# Fitting a nanobody to translation initiation factor 2 subunit alpha

The nanobody covered a largely helical surface of its target, translation initiation factor 2 subunit alpha from Pyrococcus abyssi. Lysines lay among exposed leucine and aromatic side chains, with strands along one edge. All structures and outcomes here were computed from a model and remain unconfirmed by experiment.

Target sequence: AREYPEEGEFVVATVKRIHNYGAFLELDEYPGKEAFMHISEVASTWVRNIRDYLKEGQKVVAKVIRVDPRKGHIDLSLRRVTQQQRKAKLQEFKRAQKAENLLKLAAEKLGKDFETAWREVWVPLEEEWGEVYAAFEDAAKDGIDVLKGHVPDEWLPVLKEIIDNYVEVPTVTIDAEFEITVPKPNGVEIIKEALIRARDRANKEKDVEVKFTYLGAPRYRIDITAPDYYKAEEVLESIAEEILRVIKEAGGEATLLRKEK

Starting nanobody: QVQLQESGGGLVQAGGSLRLSCAASGDIFSYFAMGWYRQAPGKEREFVATITSGGSTYYADSVEGRFTISRDNAKNTVYLQMNSLKPEDTAVYYCAADLSGYYWTGSPEEYDYWGQGTQVTVSS

Computed backbone of the complex, before any changes:
């Protein structure tokens, strides 16, 4: 970890004091370092009142435009940060802060102070994954055992609980329709049982959710949520094969209708 | 999975008051920044107010002085006290939670969890 930021670096800073000529900020990523943003660097347009743009306690993403380590001077700019650069830096910092807050909760539940949690969990996960929240996402996706060997085993149950409750795996949802008929007095019950059985089997898979919606005879919509499109299509094909087989054996007809793409 | 549930919406005369509540599930509420947003038909979702995990408050210019955001960490609840209501305040009000705990720009993309919304209608 460097003591000072580099010129050109994008940093997160907290507004501390606002004056008519500029603002003083703390660098969140460089503890104990204060920086200055001249009013001319607050926005691309003429700034009449700096308080229209900055509030004390507000966090901003700023570009470091000058560093003088001898005097401890650091100058920042908001106007020189593109929206893309701001969004990327903000996302990185927010993910780190979310991971820290989850780790604090884990430490509380395990009866450990945060310094211990930092040393035993944060540092090893940051070293291996480059980013602690990414390790939490991998654990949410692939199970807590991905962390085994990287953190002491005593952390695994509490981390599993917290990750399962608070870390979401990105998913996709696809939809399709079935046309299903069974020309028997109990045809509707046969269809319902087949759909419920297929849904319940698929829902046993990790990070997969299947839902059927009755659209009116003979149409049924299926919605499949899964970790990616390949898995979602695999689940759809598996369900379709099962439904088509069961309905045909019952003397009915079933057809899978897909949206054109 | 954190769930947010708003309540307290309704119909009120111009100049009146309402208090919205938003209850959060889970045991991590004290780490959230909590926000209120609103959306009128045909318009974009608009920032109303935020309260940080540390208790600092921030308001949209259109509501400052009339609305007060507050939180009760023991009850996992955030409140929006809305006074001097105007017809322009008519909207669906949404509760939001940001696990980072801080105030940023107030953009909706900064929030991790959202409630279902509660309707507020202000008539003359």

Numbering is sequential along each chain and follows no antibody scheme. Two binding loops made most of the starting contacts: CDR1 lay against target Leu105 and Tyr166, while CDR3 reached from target Leu102 across to Val12. Each trial modified the best design so far, called the baseline, and was compared with it.

## Trial 1: Y58Q/L99A/D112L

Y58Q/L99A/D112L was predicted to impair binding. In CDR3, Ala99 could not reach target Leu102 as leucine had, and Leu112 gave up a salt bridge to target Lys98. These losses probably outweighed a new hydrogen bond from Gln58, in CDR2, to the backbone of target Gly57.

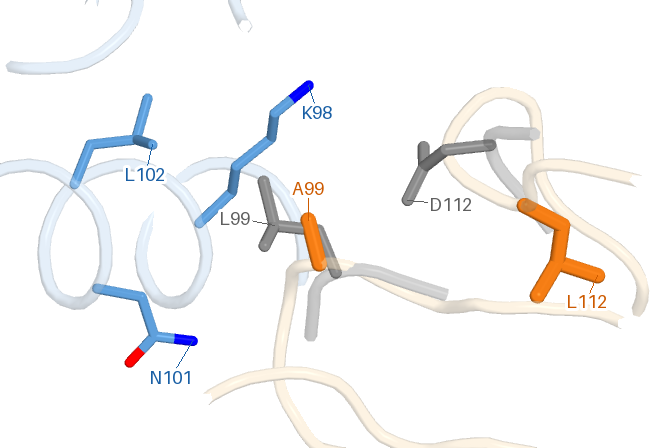
L99A/D112L near target Lys98, Asn101 and Leu102, with old side chains gray, new ones orange and target residues blue. Only one of the repeated predictions is pictured each time, with dashes for its possible hydrogen bonds; a bond that most other predictions lack is treated as absent in the text.

## Trial 2: D98Y/W104Q/T105V

The CDR3 replacements D98Y/W104Q/T105V were computed to be strongly unfavorable. Binder Asp98 had paired with target Lys94, and Trp104 had covered target Val12, Lys59, Leu90 and Phe93. Tyrosine and valine found no lasting partners, glutamine offered only a hydrogen bond to target Arg86, and the nanobody shifted. Losing both a charge pair and a broad nonpolar contact was the likely cause.

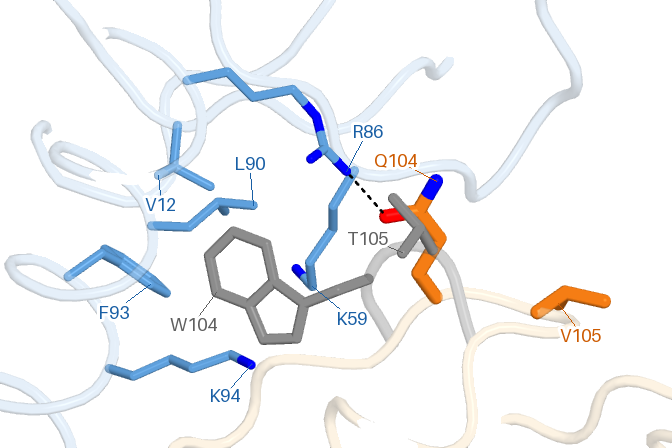
W104Q/T105V with target Val12, Lys59, Arg86, Leu90, Phe93 and Lys94.

## Trial 3: E64K/G106D/E109D

E64K/G106D/E109D was predicted to improve binding and became the baseline. Where glycine had made no stable contact, CDR3 Asp106 formed a salt bridge with target Arg86. Binder positions 64 (framework) and 109 (CDR3) engaged no target residue consistently, but the gain could not be assigned to one replacement.

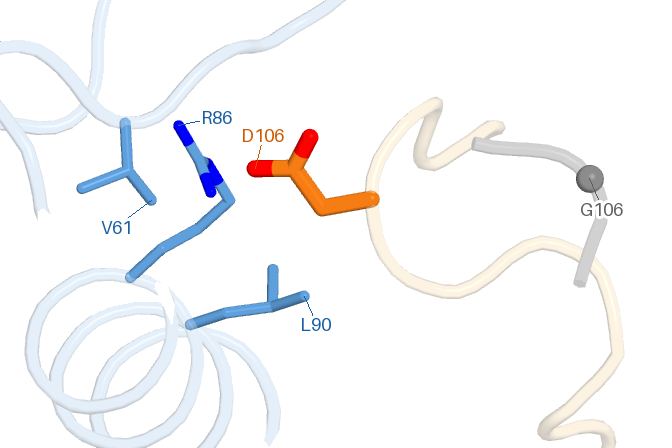
G106D beside target Val61, Arg86 and Leu90, with the old binder superimposed on the new pose.

## Trial 4: I28F/D106G

I28F/D106G left predicted binding about the same, so the baseline stood. In CDR1, Phe28 kept isoleucine's contacts with target Leu105 and Tyr166 and extended to Asn101 and Leu102. Binder Gly106 lost the bridge to target Arg86. The effects may have canceled, or both may have been small.

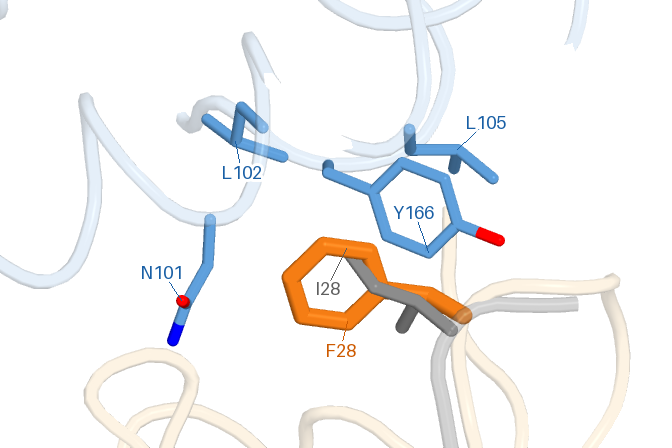
I28F among target Asn101, Leu102, Leu105 and Tyr166.

## Trial 5: S30R/D106G

S30R/D106G was computed to be roughly neutral and was not kept. Unlike serine, the long, positive Arg30 in CDR1 reached target Glu108, while Gly106 again released target Arg86. One salt bridge was exchanged for another.

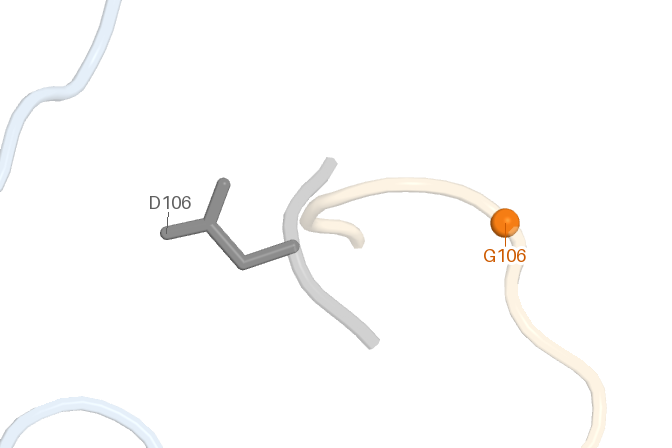
D106G, with the old binder superimposed on the new pose and no target residue close enough to draw.

## Trial 6: S30R/T105E

With S30R/T105E, binding was predicted to improve, and both replacements entered the baseline. Binder Arg30 paired with target Glu108, this time with binder Asp106 retained. In CDR3, Thr105 had grazed target Gln58 and Lys59, whereas glutamate held no persistent contact, although its charge may have suited this basic surface.

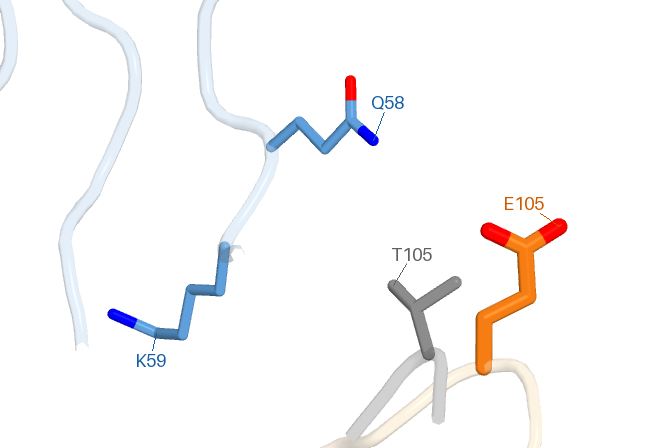
T105E near target Gln58 and Lys59.

## Trial 7: R30S

The reversion R30S was computed to be slightly unfavorable, so arginine stayed. Serine lost the salt bridge to target Glu108. Because only one residue changed, this trial supported a modest contribution from binder Arg30, probably through that charge pair.

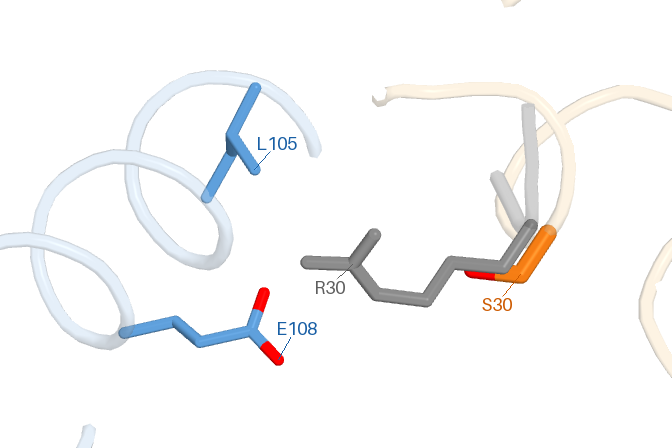
R30S beside target Leu105 and Glu108.

## Trial 8: T50A/W104F/S107I

T50A/W104F/S107I was predicted to improve binding slightly and was carried forward. Binder Phe104 retained tryptophan's contacts with target Leu90, Phe93 and Lys94, though not Val12 or Lys59. Nearby in CDR3, Ile107 rested against target Leu90, which serine had only brushed. CDR2 position 50 had no regular partner before or after. A better nonpolar fit around target Leu90 was one possible explanation.

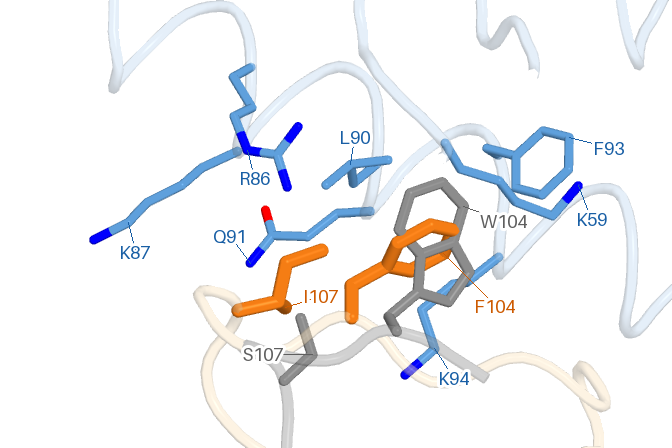
W104F/S107I with target residues including Leu90, Phe93 and Lys94.

## Trial 9: I107T

I107T made little difference to predicted binding, and the baseline was retained. Threonine only skimmed target Leu90, and binder Asp106 lost its bridge to target Arg86. Meanwhile, binder Phe104 reached target Val12, and binder Tyr58 hydrogen-bonded to the backbone of target Gly57. Isoleucine's packing thus appeared dispensable.

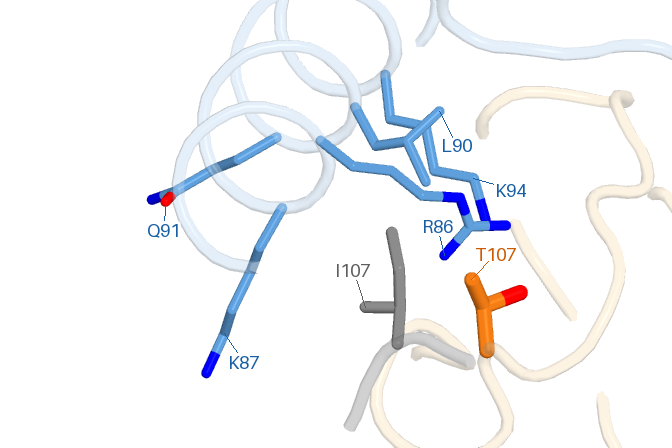
I107T with target residues including Arg86, Leu90 and Lys94.

## Trial 10: D106G/I107T

D106G/I107T was computed to be slightly favorable and became the baseline. The binder gave up its salt bridge to target Arg86 and isoleucine's packing against target Leu90. However, its Glu105 gained a backbone hydrogen bond to that arginine, and its Phe104 reached target Val12. Comparison with trial 9 suggested that glycine helped beside Thr107, perhaps by letting the loop settle differently.

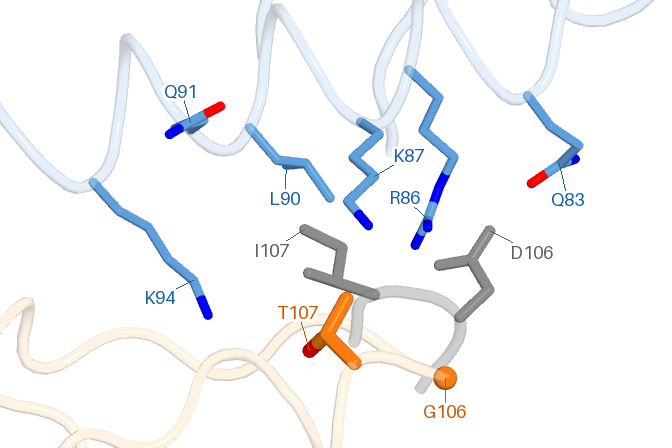
D106G/I107T with target residues including Arg86, Lys87 and Leu90.

## Trial 11: G26Y/S100D

G26Y/S100D was predicted to impair binding greatly. Yet CDR1 Tyr26 lay against target Tyr166, and CDR3 Asp100 added a salt bridge to serine's contact with target Lys94. Elsewhere, binder Asp27 lost its backbone hydrogen bond to target Tyr166, and binder Phe104 left target Lys94. These mixed changes did not readily explain so large a penalty.

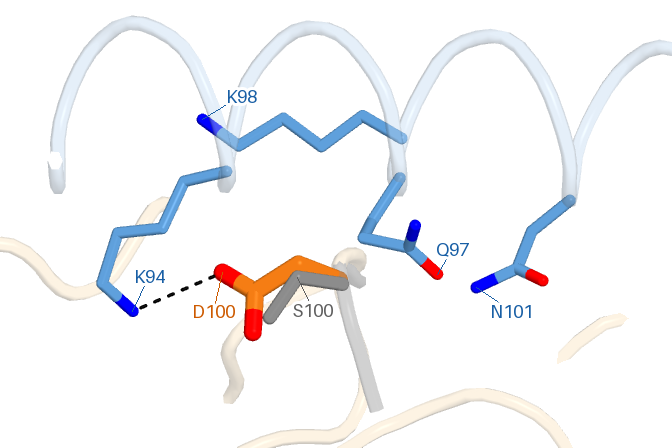
S100D among target Lys94, Gln97, Lys98 and Asn101.

## Trial 12: A50T/F104W/T107S

Restoring starting residues through A50T/F104W/T107S was computed to be unfavorable. Binder Trp104 spread onto target Val60 and Val61 but left Phe93, while binder Thr50 and Ser107 made little or no contact. The smaller ring may have fitted this patch better, though its effect was not isolated.

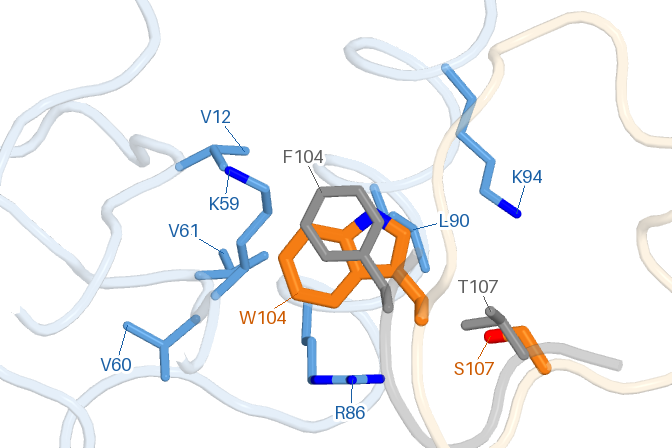
F104W/T107S with target residues including Val12, Val60, Val61 and Leu90.

## Trial 13: A33T/Y103W

A33T/Y103W was predicted to impair binding. CDR1 position 33 formed no lasting contact with either side chain, and CDR3 Trp103 lost tyrosine's faint touch on target Lys59. Binder Glu105 traded its backbone hydrogen bond with target Arg86 for a salt bridge. The contacts offered no clear cause.

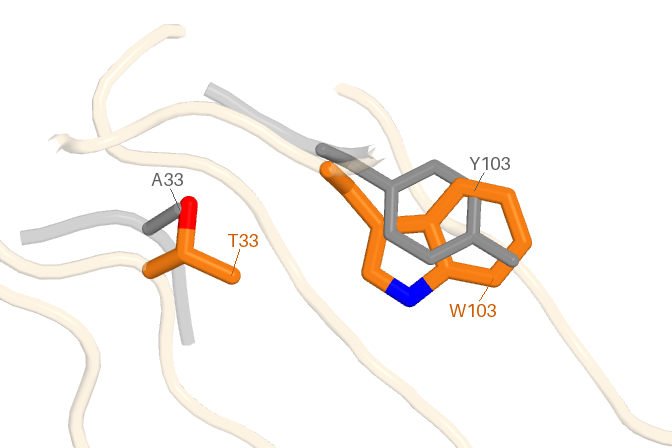
A33T/Y103W, with no target residue near enough to show.

## Trial 14: A50T/Y103W

For A50T/Y103W, the computed effect was slightly unfavorable. Binder position 50 still lacked a partner, and Trp103 grazed target Lys59 as tyrosine had, leaving the result unexplained. Tryptophan's presence in both this trial and the previous one suggested that its bulk suited the loop poorly.

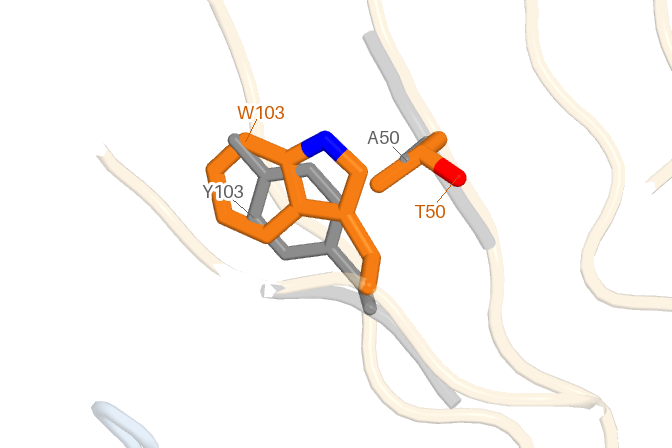
A50T/Y103W, with no target residue within drawing distance.

## Trial 15: D98W

On its own, D98W was predicted to impair binding. Tryptophan lost the salt bridge to target Lys94 and gained nothing stable in return, while binder Asp27 lost contacts with target Leu105 and Tyr166. Consistent with trial 2, the position appeared to prefer a small acid to a bulky ring.

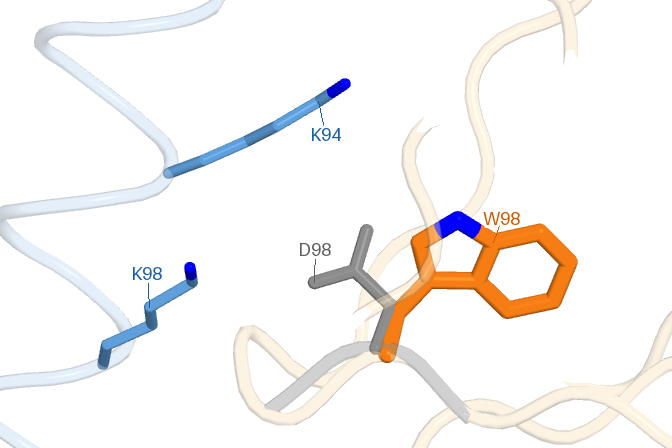
D98W near target Lys94 and Lys98.

## The final design and what the target wants

The best design came from trial 10. It carried S30R/T50A/E64K/W104F/T105E/S107T/E109D and was predicted to bind far better than the starting nanobody, with a confidently modeled interface.

Final sequence: QVQLQESGGGLVQAGGSLRLSCAASGDIFRYFAMGWYRQAPGKEREFVAAITSGGSTYYADSVKGRFTISRDNAKNTVYLQMNSLKPEDTAVYYCAADLSGYYFEGTPDEYDYWGQGTQVTVSS

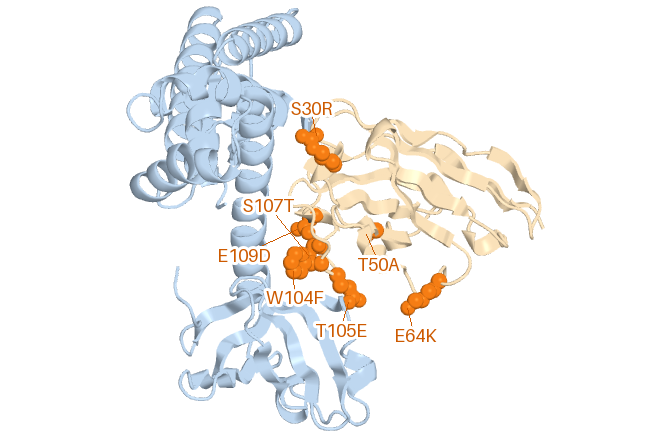
The final complex, with the target pale blue, the binder pale orange and side chains that differ from the start as orange spheres.

The predictions favored a binder that matched the target's charges and covered its nonpolar patches. In CDR3, this meant acids at 98 and 112 facing target Lys94 and Lys98, leucine at 99 reaching target Leu102, and an aromatic ring at 104, apparently best as phenylalanine, over target Val12, Leu90 and Phe93. In CDR1, Asp27 paired with target Lys109, a hydrophobic residue at 28 covered target Leu105 and Tyr166, and Arg30 met target Glu108. Of these preferences, only binder Asp98 and Arg30 were supported by single replacements.

The predictions argued against aromatic residues at binder position 98 and, less certainly, against Gln104, Trp103, the G26Y/S100D pair, or shortening Leu99 while neutralizing Asp112. Extra contacts alone were a poor guide: the favored design did without both a salt bridge at binder position 106 and close packing at 107.